The target was a DUF1871 domain-containing protein.

Target sequence: MNRKANRAIIRKILLTEWDPIGVSDIPEAQDEYDAYSDTVFGMLTNQTASVDAIAQYLFKIATEHMELSYPELAERCDKAAKAIVELQSGR

Starting minibinder sequence: SLELEVYRALRRVRRRLDAGTATQEDVEEAARLVERYARESGDERDAGLRGRHLLALQRRYRRAQ

Backbone model:
């Protein structure tokens, strides 16, 4: 089975597993994380990034760029990163 | 819907902060909508996320002054 990484699949994972501002159910917001999905795509395809590297990036975006702080944020970052790296195991 | 109005107001503040054009009125409108959503929503967790997002944008706005 070949589930290859692409930006659309990564966008979906960021909306469903990460979603630090809680907009996944808003149809107008489906592009909210596209800049980050582009970066993650590059990390995955060009740099063979680990789960930890992707989770750290997502955590940095949420805490530094978005300036968010709440208890479950690190867990969301880890869960999203694991799902993203699992795309590679299917290629 | 009120959920959509809140999202649009917060997105507007963020976009205008990124462009350096955000006003106090933008922030106050978003705050009123978030507060109203918190009162009227049956989803406390979702309302809490909107409140946290607003707080982060308010901090950015104050820093930009």
């Amino acid at each position: 089975m070949n589930r290859k990484a692409n930006r659309a699949i990564i966008r979906k994972i960021l909306l469903t597993e990460w979603d630090p501002i809680g907009v996944s159910d808003i149809p107008e917001a489906q592009d909210e994380y596209d800049a980050y999905s582009d970066t993650v795509f590059g990390m995955l395809t060009n740099q063979t990034a680990s789960v930890d590297a992707i989770a750290q990036y997502l955590f940095k975006i949420a805490t530094e760029h978005m300036e968010l702080s709440y208890p479950e944020l690190a867990e969301r970052c880890d869960k999203a990163a694991k799902a993203i790296v699992e795309l590679q195991s299917g290629r | 819907s009120l959920e959509l109005e809140v999202y649009r107001a917060l997105r507007r503040v963020r976009r205008r902060l990124d462009a350096g054009t955000a006003t106090q009125e933008d922030v106050e409108e978003a705050a009123r909508l978030v507060e109203r959503y918190a009162r009227e929503s049956g989803d406390e967790r979702d309302a809490g996320l909107r409140g946290r997002h607003l707080l982060a944008l308010q901090r950015r706005y104050r820093r930009a002054q």

All the structures and binding effects that follow were predicted by computer, and none was measured at the bench.

## Variant 1: position 3

The first mutation took the binder's Glu3, which rested against target Ile26, to Ala. This was a predicted gain for binding, and it was carried forward.

Alanine still touched Ile26, while binder Arg8 and Arg11 lost their salt bridges to target Glu28, so the contacts alone didn't explain the gain. Perhaps it helped to remove a negative charge beside an acidic target loop.

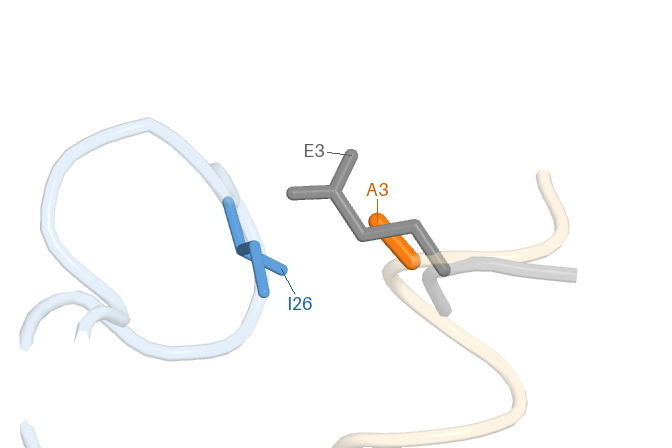
Glu3 to Ala beside target Ile26, with the old side chain gray, the new one orange and the target blue. Here and below, any dashes link polar atoms that lie close in one sampled model; the description keeps to bonds found in a majority of the models.

## Variant 2: positions 7, 52 and 53

Next came Tyr7 to Trp, Arg52 to Ala and His53 to Arg. The tyrosine had touched target Val23, Ile26 and Ala29 and hydrogen-bonded to Glu32; the other two had met target Tyr70 and Ile21, respectively. With these mutations, the modelled complex seemed more tightly bound, and all three were kept.

Tryptophan retained the hydrogen bond and lay across target Ile26, Glu28 and Ala29, while the other positions kept their partners. Its broad ring may have suited that loop, though no single mutation could be credited.

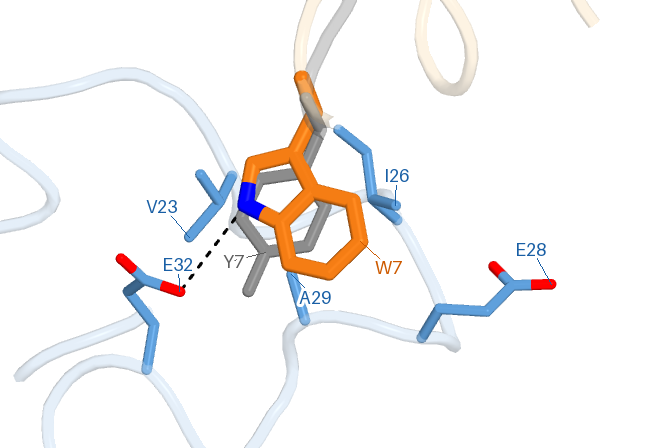
Tyr7 to Trp among target Val23, Ile26, Glu28, Ala29 and Glu32.

## Variant 3: positions 4, 7 and 56

Here Leu4 went to Ala, Trp7 to Tyr and Ala56 to Arg. Leucine had touched target Glu28, tryptophan the surrounding loop, and alanine target Glu67. Predicted binding moved sharply downward, and the variant was dropped.

No reliable bound arrangement emerged. Since tyrosine had already been tolerated at position 7, suspicion fell on the other two mutations.

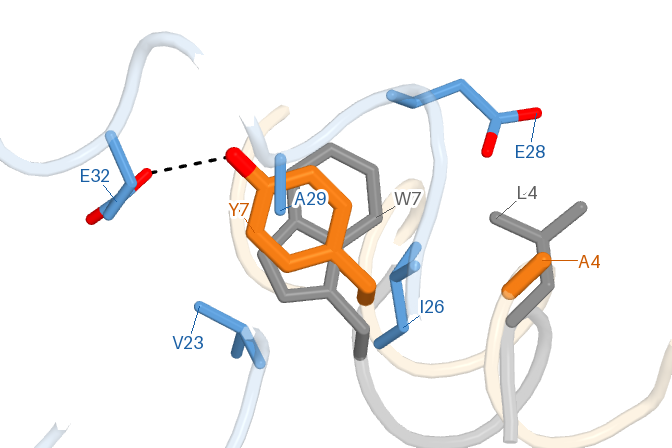
Trp7 to Tyr and Leu4 to Ala near target Ile26, Glu28 and Ala29.

## Variant 4: positions 7, 50 and 56

Trp7 to Tyr and Ala56 to Arg now came with Arg50 to Phe. Arg50 had hydrogen-bonded to the backbone of target Gly22 and formed a salt bridge with Asp25. Relative to the best design so far, this set was predicted to strongly disfavor complex formation.

Again, the binder couldn't be placed with confidence. Leu4 was intact this time, which pointed toward Arg56, although losing Arg50 may also have mattered.

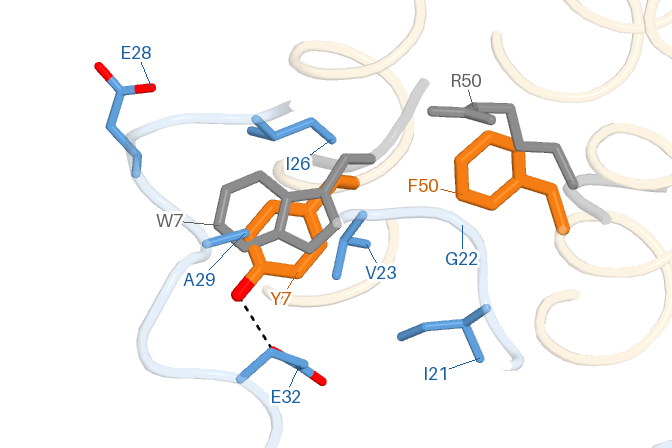
Trp7 to Tyr and Arg50 to Phe near target Gly22, Ile26 and Glu28.

## Variant 5: positions 46, 52 and 53

This variant combined Asp46 to Gln, Ala52 to Glu and Arg53 back to His. The aspartate had only grazed target Gly22, while the other two lay against target Tyr70 and Ile21. For this binder, the combination helped computed binding, and it became the best design so far.

Gln46 settled against target Gly22 and Asp25, and positions 52 and 53 kept their partners, though binder Trp7 lost its hydrogen bond. A neutral amide plausibly suited the neighborhood of Asp25 better than another acid, but that mutation wasn't tested alone.

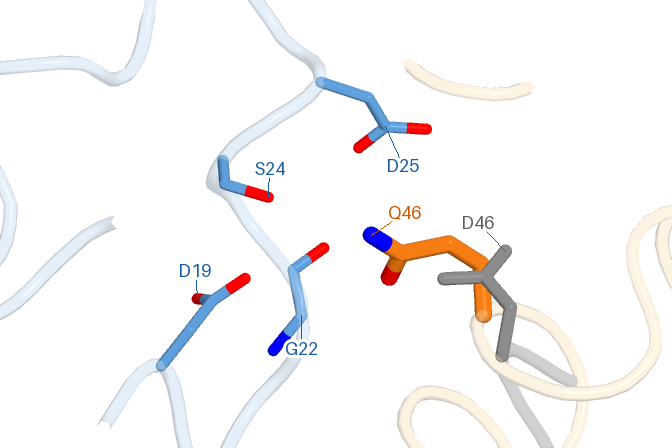
Asp46 to Gln beside target Asp19, Gly22, Ser24 and Asp25.

## Variant 6: positions 50, 53 and 60

Then came Arg50 to Asn, His53 to Met and Arg60 to Tyr. On the target, Arg50 had held Gly22 and Asp25, His53 had touched Ile21, and Arg60 had leaned on Glu67. The result was a large predicted loss for binding.

Methionine still reached Ile21, but neither arginine's replacement made a lasting contact. Removing two long, positive side chains from an acidic surface was the likely cost.

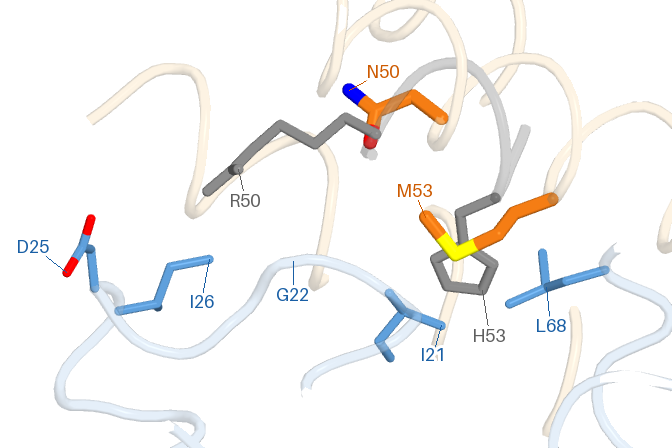
His53 to Met and Arg50 to Asn near target Ile21, Gly22 and Asp25.

## Variant 7: positions 4, 7 and 56

Leu4 to Ala, Trp7 to Tyr and Ala56 to Arg returned on the updated design, where the old residues still faced the target's Glu28 loop and Glu67. With them, the modelled complex seemed far more loosely bound.

There was no trustworthy arrangement to inspect. The intervening mutations had evidently not rescued this combination.

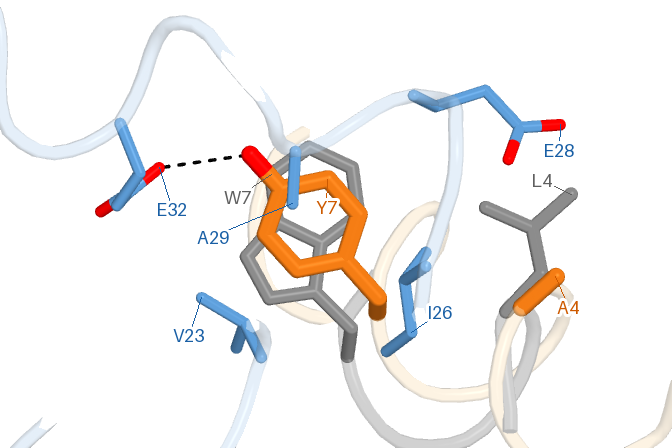
Trp7 to Tyr and Leu4 to Ala beside target Val23, Ile26 and Glu28.

## Variant 8: positions 49, 52 and 63

The mutations here were Leu49 to Asn, Glu52 to Phe and Arg63 to His. Leucine had nestled among target Gly22, Tyr70 and Arg76, glutamate had touched Tyr70, and arginine had formed a salt bridge with target Glu67. The predicted direction for binding was downward.

Asn49 hydrogen-bonded to Arg76 but left Tyr70, Phe52 stayed on Tyr70, and His63 lost the bridge. The new hydrogen bond apparently couldn't repay the lost packing and charge pairing.

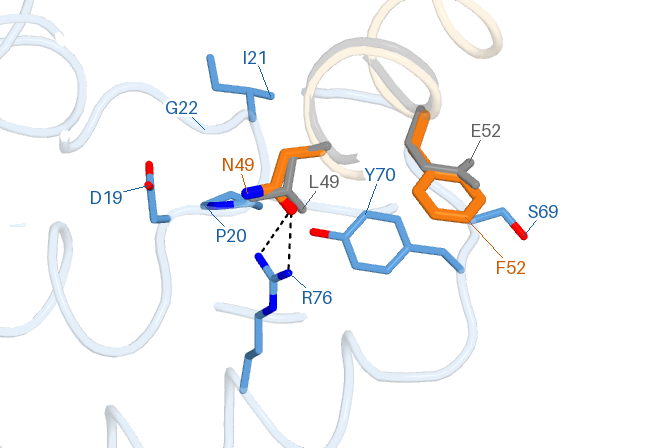
Leu49 to Asn and Glu52 to Phe near target Gly22, Tyr70 and Arg76.

## Variant 9: position 53

His53, which sat against target Ile21, went to Trp on its own. Relative to the best design so far, this seemed to leave predicted complex formation about the same, so histidine stayed.

Tryptophan met the same isoleucine. The site apparently had room for a larger ring without rewarding it.

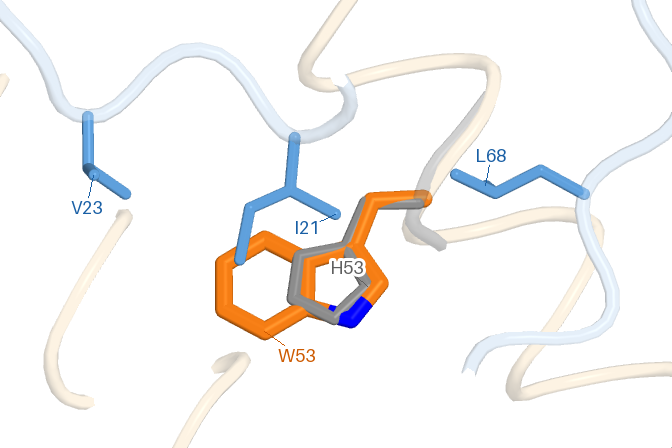
His53 to Trp beside target Ile21, Val23 and Leu68.

## Variant 10: positions 37, 49 and 60

Next were Tyr37 to Lys, Leu49 to Ser and Arg60 to His. The tyrosine, on the binder's second helix, had brushed target Asp25; leucine had contacted target Gly22, Tyr70 and Arg76, and arginine Glu67. For this binder, the set hindered predicted binding.

Lys37 found no stable partner, and His60 hardly reached Glu67. Ser49 touched target Ile21 and hydrogen-bonded to Arg76 but, like asparagine, gave up Tyr70, suggesting that hydrophobic bulk mattered there.

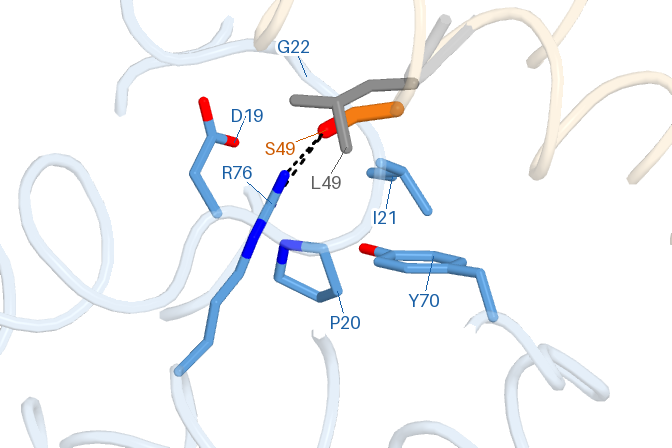
Leu49 to Ser among target Ile21, Gly22, Tyr70 and Arg76.

## Variant 11: position 46

Gln46, lying against target Gly22 and Asp25, went to Arg. The mutation was roughly binding-neutral in the prediction, and glutamine was retained.

Arginine added a hydrogen bond to target Ser24 and a salt bridge to Asp25. Why no benefit? The contacts didn't say, though shedding water and immobilizing a flexible side chain can offset such bonds.

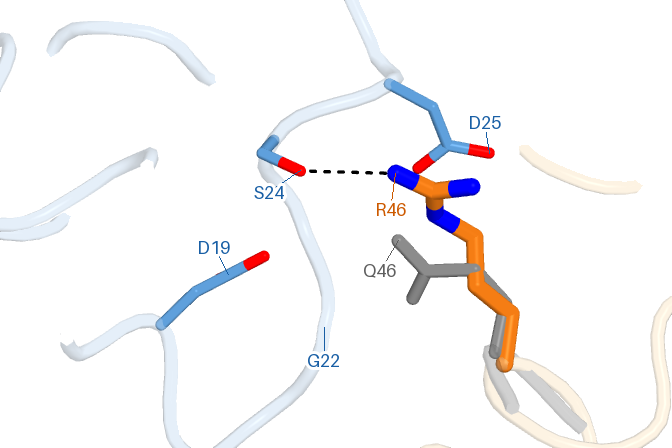
Gln46 to Arg beside target Gly22, Ser24 and Asp25.

## Variant 12: positions 7, 53 and 56

This time Trp7 to Tyr and Ala56 to Arg accompanied His53 to Arg. The old residues had met the target's Glu28 loop, Glu67 and Ile21, respectively. With these mutations, the computed complex seemed much more loosely bound.

No dependable placement emerged. Tyr7 and Arg53 had each been tolerated earlier, leaving Arg56 the likeliest cause. Despite its complementary charge, it may have been too bulky so close to Glu67.

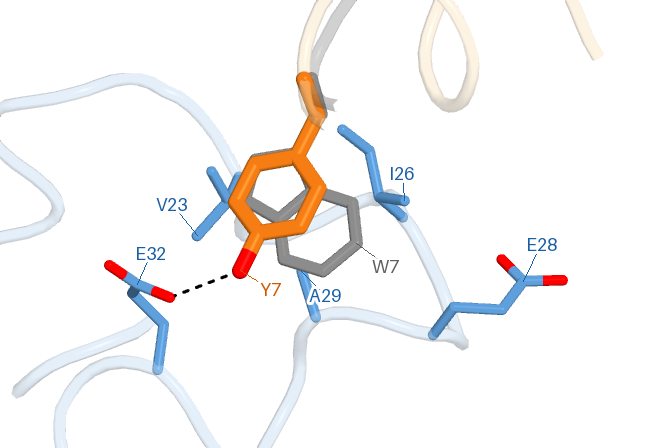
Trp7 to Tyr near target Ile26, Glu28, Ala29 and Glu32.

## Variant 13: positions 49, 60 and 63

Leu49 to Asn was now joined by Arg60 to Tyr and Arg63 to His. Leucine had occupied the patch around target Tyr70, and both arginines had engaged target Glu67. Predicted binding went steeply downward.

Asn49 again traded Tyr70 for a hydrogen bond to target Arg76, Tyr60 only skimmed Glu67, and His63 held nothing steadily. The drop exceeded that of variant 8, possibly because both arginines were gone.

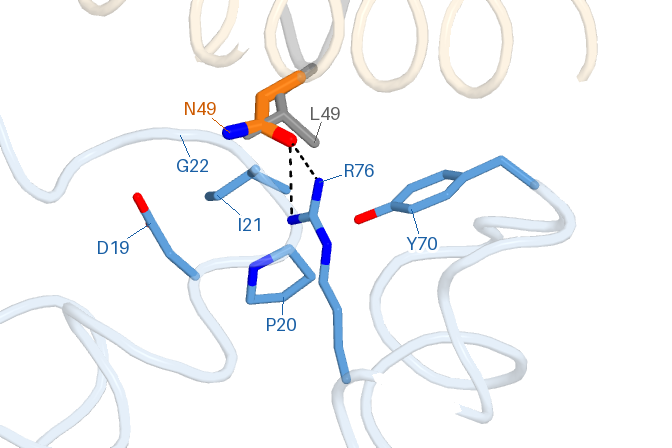
Leu49 to Asn beside target Gly22, Tyr70 and Arg76.

## Variant 14: position 61

Tyr61, which had no consistent contact with the target, went to Trp. Compared with the best design so far, this left modelled complex formation essentially unaffected, and it wasn't kept.

Tryptophan found no partner either, presumably because this position lay outside the interface.

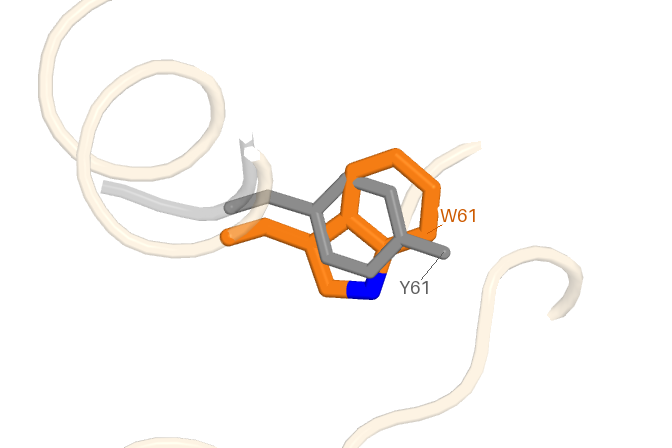
Tyr61 to Trp, with no target residue near enough to draw.

## Variant 15: positions 3, 53 and 59

Here Ala3 went to His, His53 to Tyr and Arg59 to Trp. Alanine had grazed target Asp25 and Ile26, histidine had touched Ile21, and arginine had hydrogen-bonded to the backbone of target Glu67. For this binder, the trio greatly hindered predicted binding.

His3 and Tyr53 kept much the same contacts, but Trp59 lost the hydrogen bond. That loss was a plausible cause, although contacts shifted elsewhere too.

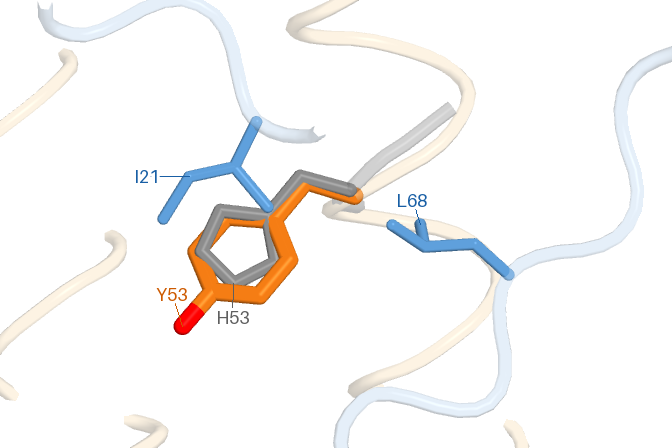
His53 to Tyr beside target Ile21 and Leu68.

## Variant 16: positions 59, 60 and 63

Arg59 to Trp, Arg60 to Trp and Arg63 to Val came together. These arginines had engaged target Glu67 through a backbone hydrogen bond, packing and a salt bridge, respectively. Replacing them was a large loss for computed binding.

None of the new residues stayed in contact with the target. Uncharged, hydrophobic side chains probably offered that glutamate little.

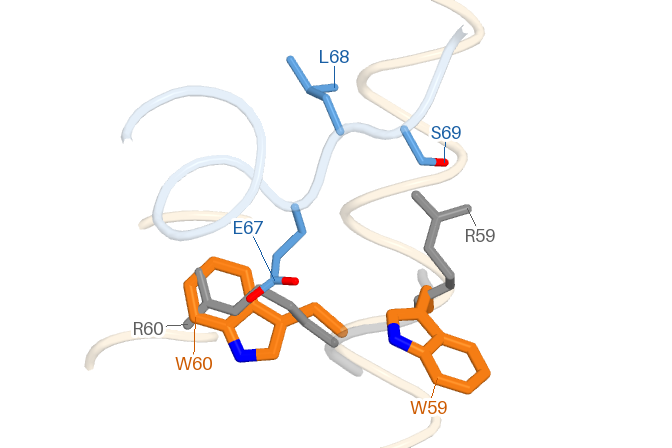
Arg59 to Trp and Arg60 to Trp near target Glu67, Leu68 and Ser69.

## Variant 17: positions 3, 7 and 50

This variant carried Ala3 to Val, Trp7 to Phe and Arg50 to His. On the target, alanine had brushed Asp25 and Ile26, tryptophan had covered Ile26, Glu28 and Ala29, and arginine had held Gly22 and Asp25. With these mutations, the predicted complex seemed far looser.

Val3 and Phe7 both lay against the loop, but His50 lost the hydrogen bond and salt bridge. Shorter and mostly neutral, histidine was probably a poor substitute for arginine.

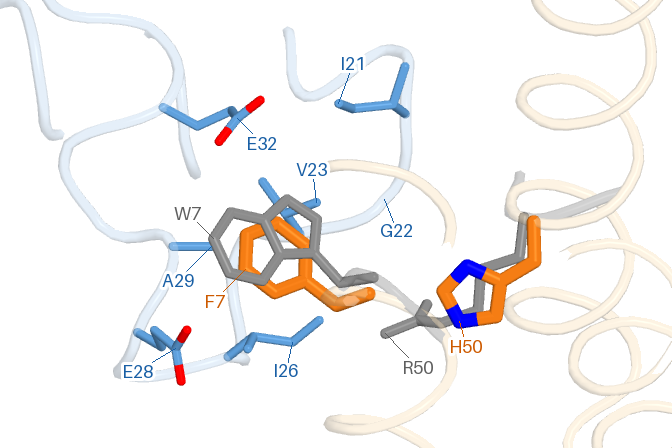
Trp7 to Phe and Arg50 to His near target Ile21, Gly22, Ile26 and Glu28.

## What the predictions favored

The best design overall was variant 5, predicted to bind far better than the start. It carried Glu3 to Ala, Tyr7 to Trp, Asp46 to Gln and Arg52 to Glu.

Final sequence: SLALEVWRALRRVRRRLDAGTATQEDVEEAARLVERYARESGDERQAGLRGEHLLALQRRYRRAQ

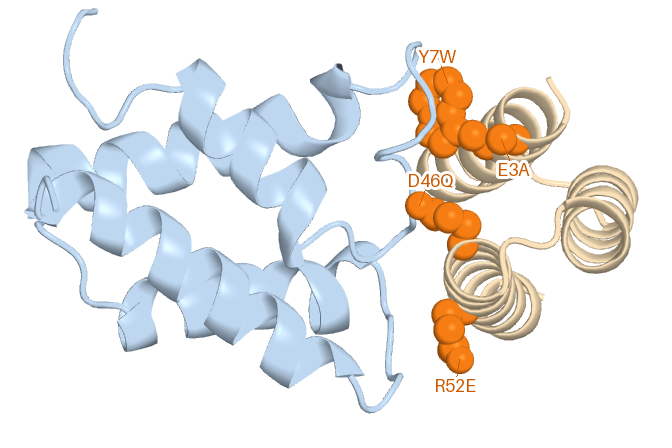
The final complex, with the target pale blue, the binder pale orange and the side chains that differ from the start as orange spheres.

So what did this target want? On the binder's first helix, the predictions favored a small, neutral residue at position 3, with Leu4 and a broad aromatic ring at position 7 against the target loop from Ile26 to Ala29.

The third helix carried most of the interface. There the predictions favored hydrophobic Leu49 against target Tyr70, Arg50 reaching target Gly22 and Asp25, a small Ala56, and arginines at 59, 60 and 63 around target Glu67. Glutamine and arginine served about equally at binder position 46, as did histidine and tryptophan at 53, while every residue tried at 52 touched target Tyr70.

Most mutations came in groups, so the individual preferences remained inferences. With that caution, the predictions argued against a short polar residue at 49, a bulky arginine at 56, and replacing the arginines that met the target's Asp25 and Glu67.